Minibinder variants against a TauD/TfdA-like domain-containing protein

The target was a TauD/TfdA-like domain-containing protein from Pseudomonadota.

Target sequence: MSDTPAVLRLNSDARMELRRIGREGHPLLIIDDVLAEPEALIADALLADFAPPPHTRYPGLNAPLPAHYANGIVAAVNPLLARVFGMPAHLPKTLFGFFALATQAPEELEPIQKIPHHDSPDPFRIAMVHYLCRDMAGGTAFFRHKATGFEGVDARRRAAYVEQAALELEASGAGLTRHVNDETPNFEQIDFAPLKFNRLIIYRSHVLHSGLLEGASLSADPAVGRLTANSFIDIQRPAQSLS

Starting binder sequence: MEKLKKFIENFEAVDEDFDLDEFEFAGLLEVEEEKEDGNYIYFLQFGVNKEKGEYIAILFVYKEEEDSLYLIKTEIRYITKEQYEDLVEDYKNR

All structures and changes in binding described here were computed, not measured.

Carrying Phe25 to Gln in its first strand, the binder was predicted to be weaker than the starting design, which stayed the template (the best design so far). Neither could be placed reliably on the target, so contacts could not explain the loss of the aromatic ring.

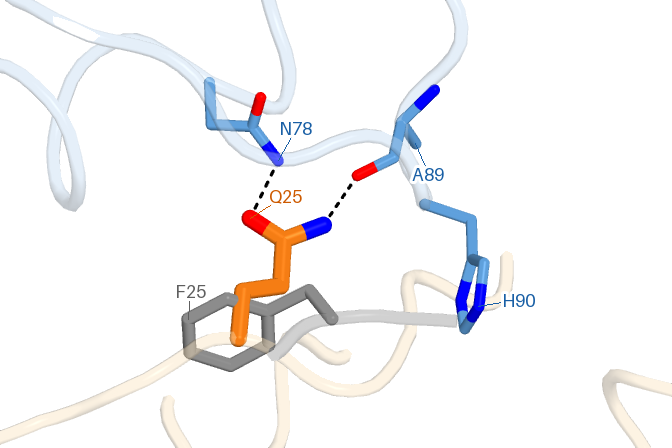
Phe25 to Gln with target Asn78, Ala89 and His90, showing the old side chain in gray, the new one in orange and target residues in blue. Dashes in these pictures mark polar contacts in a single prediction; a bond that most other predictions lack is treated as absent in the text.

Per the run, Ala26 to His in the first strand, Phe60 to Leu in the third and Ser68 to Asp in a loop together appeared to compromise binding. The position on the target remained uncertain, and no single mutation could be blamed.

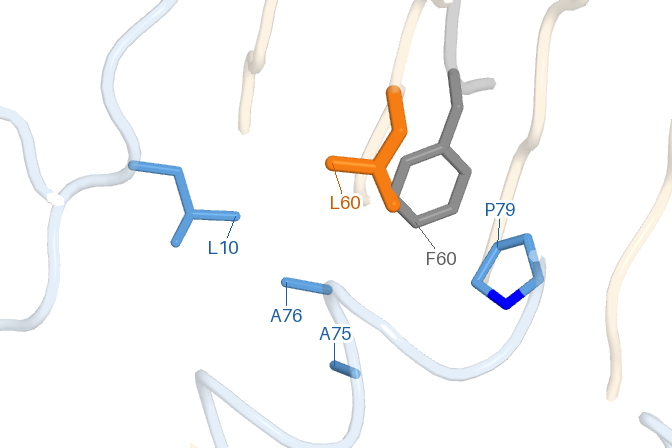
Phe60 to Leu with target Leu10, Ala75, Ala76 and Pro79.

The binder with Ile41 to Asp was expected to bind less avidly than the template. Aspartate generally suits a strand less well than isoleucine, which may have mattered in this second strand, but there were no dependable contacts to inspect.

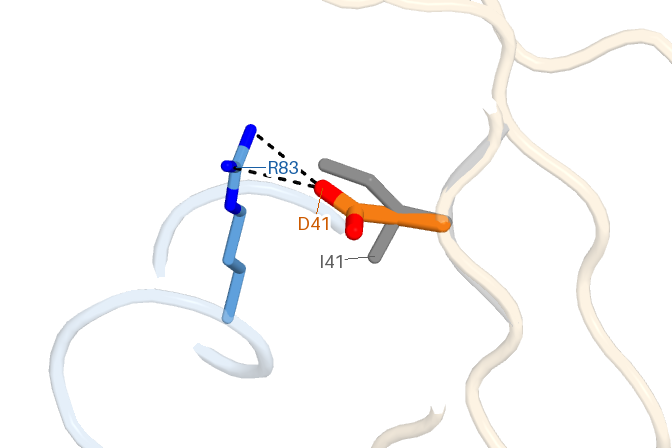
Ile41 to Asp with target Arg83, the old binder overlaid on the new pose.

With Gln45 to Val, also in the second strand, the binder was probably weaker than the template. Valine lacks glutamine's hydrogen-bonding amide, though the model settled on no interface that could show whether this mattered.

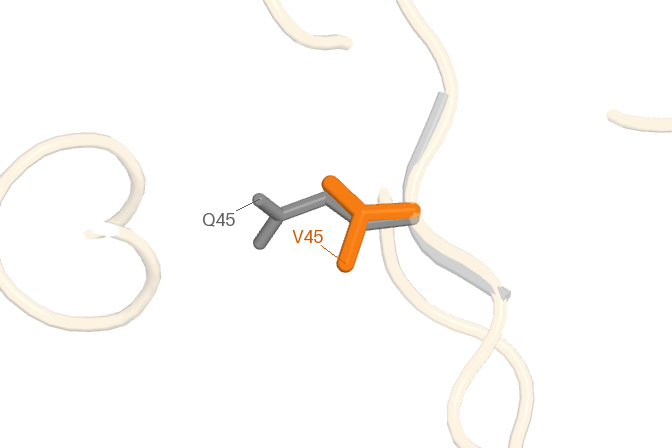
Gln45 to Val, the old binder overlaid on the new pose, with no target residue near enough to draw.

Gly27 to Glu in the first strand, with Lys50 to Glu and Ser68 to Asp in loops, appeared in the model to impair binding. All three made the binder more negative, but its placement stayed unresolved and the cause unknown.

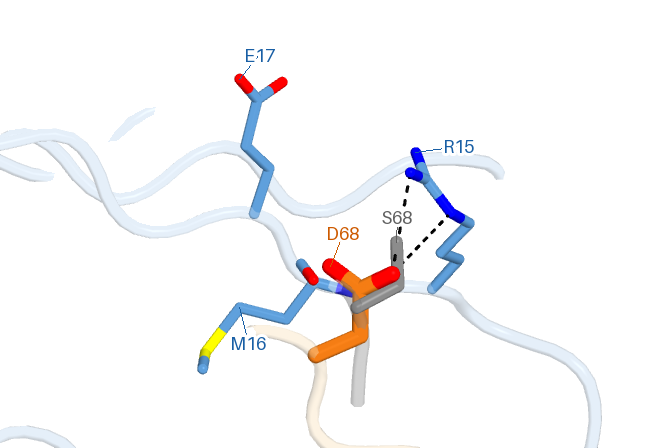
Ser68 to Asp with target Arg15, Met16 and Glu17.

The binder with Phe25 to Leu was predicted to bind more avidly than the template, and replaced it. It now adopted a credible pose, with Leu25 grazing target Asn78, Ala89 and His90. Since glutamine had fared worse here, the site seemed to favor a nonpolar side chain less bulky than phenylalanine, although such light contacts hardly explained the whole gain.

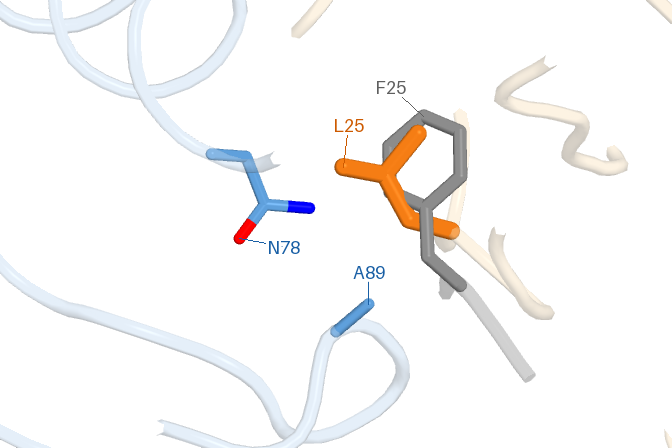
Phe25 to Leu with target Asn78 and Ala89.

Carrying Thr74 to Gln in its fourth strand, the binder was probably stronger than the template, and the mutation was kept. Threonine had only brushed target Leu10. The longer glutamine hydrogen-bonded to the backbone of target Leu8 and Leu10, while its own backbone bonded to target Arg9. This hold on the target's loop apparently outweighed two losses: the salt bridge from binder Asp17 to target Arg9, and the packing of binder Leu71 on target Ala14.

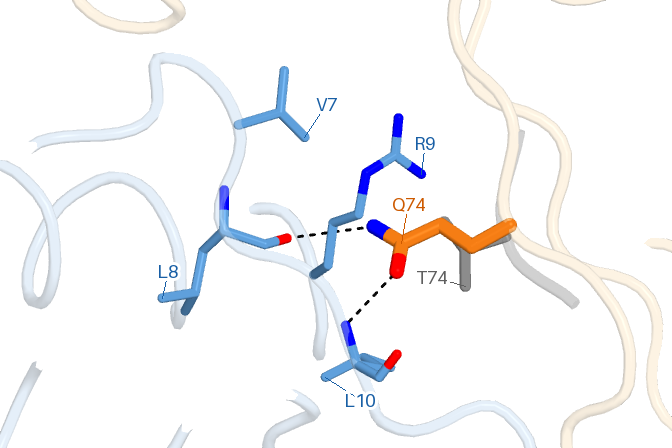
Thr74 to Gln with target Val7, Leu8, Arg9 and Leu10.

Per the run, Gln74 to Met appeared to weaken binding. Methionine rested against target Leu10 but kept none of the hydrogen bonds. Taken with the threonine result, this suggested that the target's loop backbone favored a partner with both reach and polarity.

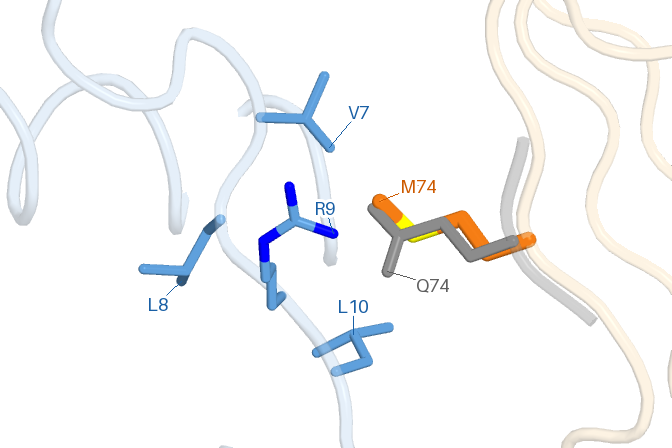
Gln74 to Met with target Val7, Leu8, Arg9 and Leu10.

The binder with Phe18 to Thr, in a loop, was expected to bind less avidly than the template. Phenylalanine had skimmed target Ala6 and Val7, whereas threonine reached only Val7. So small a contact change explained little, and the ring may also have supported the binder's own fold.

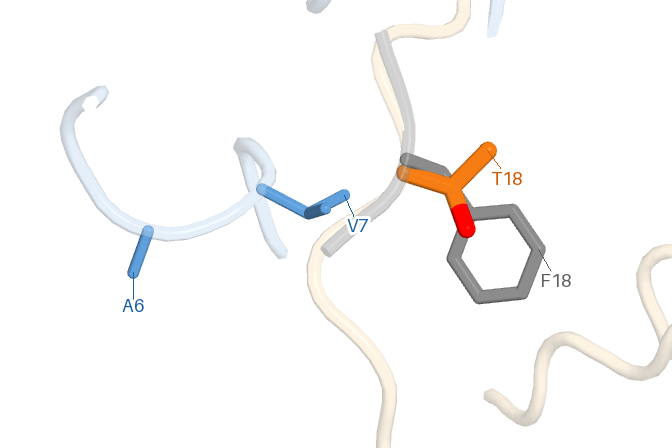
Phe18 to Thr with target Ala6 and Val7.

With Phe43 to Leu in its second strand, the binder was predicted to be far weaker than the template. Phe43 had lain against the target's helical residues Pro79 and Arg83, and with leucine the binder had no reliable pose. A flat aromatic face suits both a proline ring and an arginine side chain, and leucine probably could not replace it.

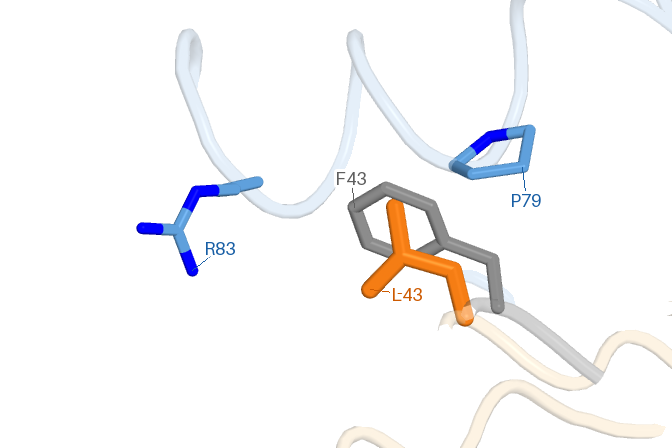
Phe43 to Leu with target Pro79 and Arg83.

Leu25 to Phe, Leu28 to Phe and Tyr62 to Lys together appeared in the model to compromise binding severely. In the template, Leu25 had packed against target Asn78, Leu28 against target Pro79 and Ala89, and Tyr62 against target Met16. The variant could not be docked with confidence. Crowding by two rings in the first strand and a charge in place of the third strand's tyrosine were both plausible causes, and could not be separated.

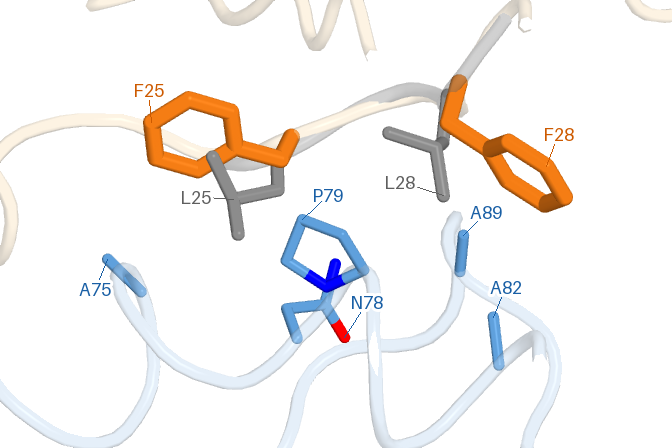
Leu25 to Phe and Leu28 to Phe with target Ala75, Asn78, Pro79, Ala82 and Ala89, the variant overlaid on the earlier pose.

The binder with Asp21 to Ser, Gly27 to Glu and Leu69 to Lys was predicted to bind more avidly than the template, and all three were carried forward. In its loop, Ser21 still touched target Asn71 but lacked the aspartate's hydrogen bond. Gly27 had brushed target His90, while Glu27 made no lasting contact. In the fourth strand, Leu69 had packed on target Met16 and paired with its backbone, whereas Lys69 lay against target Glu17, a neighbor suited to its positive charge.

The pose also shifted. Binder Asp17, Leu25 and Tyr62 gained packing on target Val7, Ala75 and Leu80, respectively. Binder Gln45 lost a hydrogen bond to the backbone of target Ala75, and binder Tyr70 and Leu71 left target Arg15 and Leu10. The gain may have come from this resettling, and could not be credited to any one mutation.

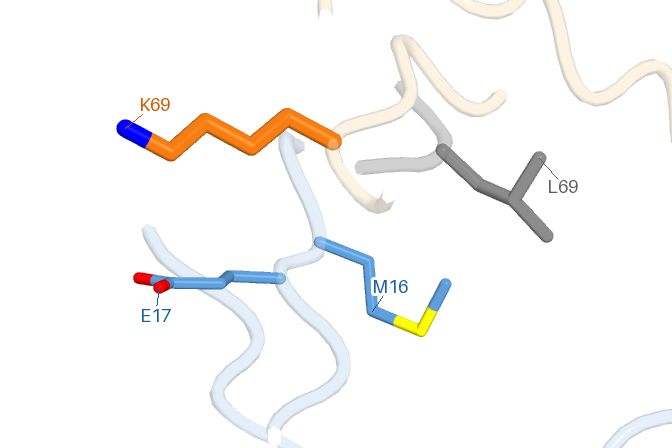
Leu69 to Lys with target Met16 and Glu17, the old binder overlaid on the new pose.

Carrying Tyr70 to Arg, the binder was probably much weaker than the template. Tyr70 had packed on target Met16 and paired with its backbone. Arginine lay instead against target Asp13 and Arg15, close to the latter's like charge. Binder Lys69 took over the Met16 contacts and binder Leu71 returned to target Leu10, while binder Tyr62 lost target Met16 and Leu80 and binder Asp17 lost target Val7. The fourth strand seemed to have slipped along the target's strand, undoing favorable packing.

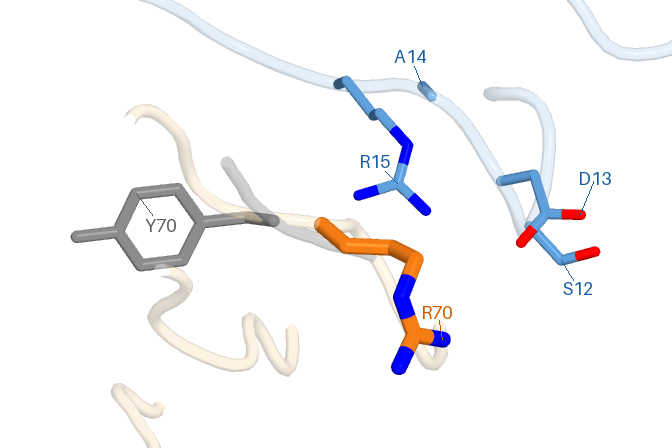
Tyr70 to Arg with target Ser12, Asp13, Ala14 and Arg15, the old binder overlaid on the new pose.

Per the run, Leu25 to Lys appeared to compromise binding badly. Leucine had sat against target Ala75 and Asn78, and lysine left no trustworthy pose. As with glutamine earlier, a polar group seemed a poor substitute for compact nonpolar packing.

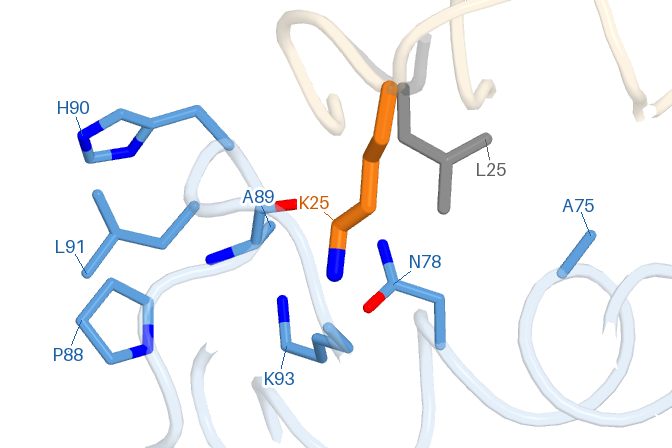
Leu25 to Lys with target residues including Ala75, Asn78, His90 and Lys93, the variant overlaid on the earlier pose.

The binder with Gln45 to Glu, Phe60 to His and Ser68 to Asp was expected to bind far less avidly than the template. Gln45 had hydrogen-bonded to target Asn78, Phe60 had covered target Ala76 and Pro79, and Ser68 had both touched target Leu18 and paired with its backbone. The variant's placement became uncertain. Adding two charges and a more polar ring may have spoiled these contacts, but the share of each was unknown.

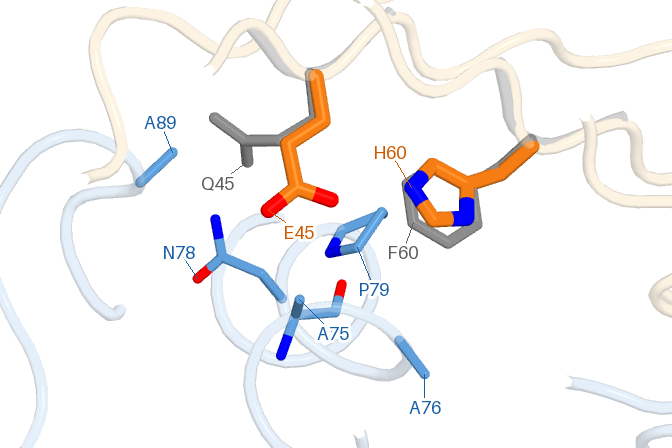
Phe60 to His and Gln45 to Glu with target Ala75, Ala76, Asn78, Pro79 and Ala89, the variant overlaid on the earlier pose.

With Leu25 to Phe, Gln45 to Glu and Ser68 to Asp, the binder was predicted to be far weaker than the template. It again lacked a dependable pose, where the original residues had engaged target Ala75, Asn78 and Leu18. Phe60 was intact, so its replacement was not needed for such a drop. The two shared acidic mutations were suspects, but so was phenylalanine at position 25, which had already done worse than leucine.

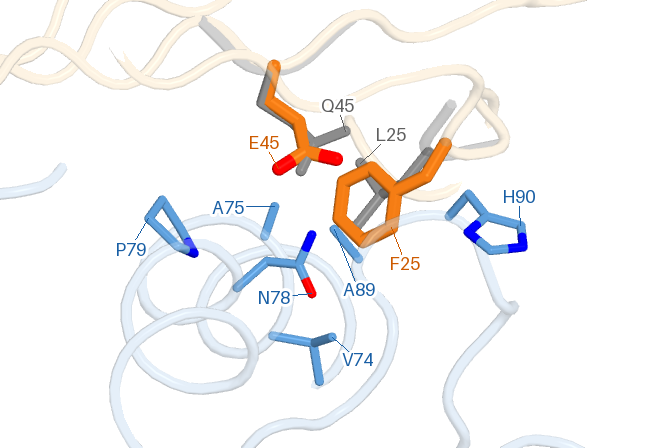
Leu25 to Phe and Gln45 to Glu with target residues including Ala75, Asn78 and Pro79, the variant overlaid on the earlier pose.

Leu71 to Arg appeared neutral in the model, and the template was retained. Both side chains packed on target Asp13 and Arg15. Arginine added a salt bridge to Asp13, perhaps offset by repulsion from Arg15 and by binder Ser21 and Leu25 losing their packing on target Asn71 and Ala75.

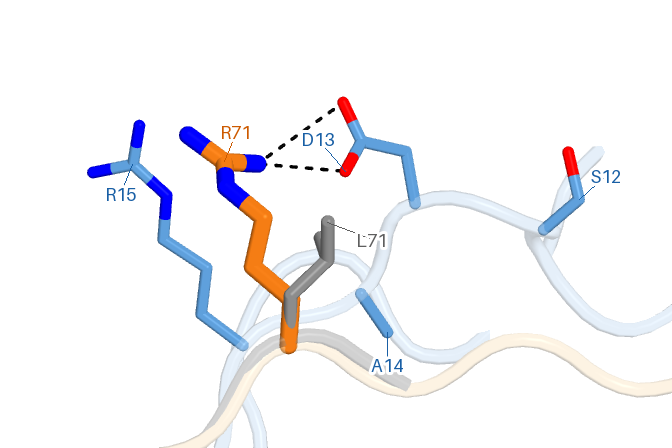
Leu71 to Arg with target Ser12, Asp13, Ala14 and Arg15.

The best design carried Asp21 to Ser, Phe25 to Leu, Gly27 to Glu, Leu69 to Lys and Thr74 to Gln. It had a confidently modelled interface and was predicted to bind far better than the start.

Final binder sequence: MEKLKKFIENFEAVDEDFDLSEFELAELLEVEEEKEDGNYIYFLQFGVNKEKGEYIAILFVYKEEEDSKYLIKQEIRYITKEQYEDLVEDYKNR

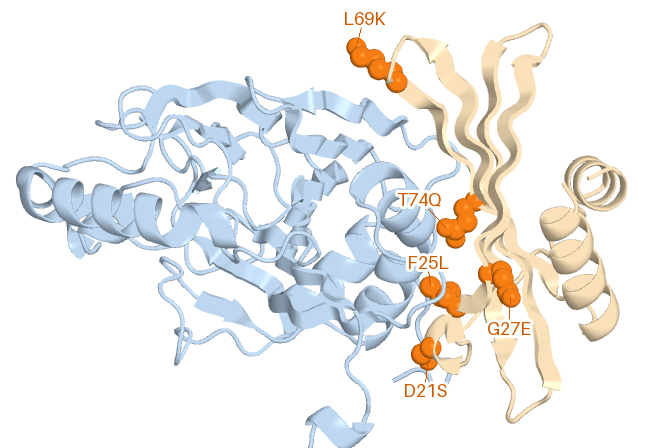
The final complex, with the target in pale blue, the binder in pale orange and side chains differing from the start as orange spheres.

The predictions favored a binder that paired with the target's strand while covering the nearby helical surface. Binder Ser68, Tyr70 and Ile72 made backbone hydrogen bonds to target Leu18, Met16 and Ala14, with binder Tyr62 and Tyr70 packed on Met16 and binder Lys69 beside target Glu17. On the helical side, the favored binder residues were an aromatic at 43 for target Pro79 and Arg83, and leucine at 25 for target Ala75 and Asn78. Binder Leu28, Gln45 and Phe60 completed that patch, though their roles were less cleanly tested. Binder Glu30 and Glu32 formed salt bridges with target Arg83, as did binder Glu65 with target Arg15 and binder Asp17 with target Arg9. Glutamine was preferred at binder position 74, although in the final pose it showed only packing on target Leu10.

The predictions argued against polar, charged or bulkier residues at binder position 25, leucine at 43, arginine at 70, methionine at 74 and threonine at 18. Aspartate at 68 and glutamate at 45 occurred only in weaker-predicted variants but were never tried alone, while position 71 tolerated either leucine or arginine.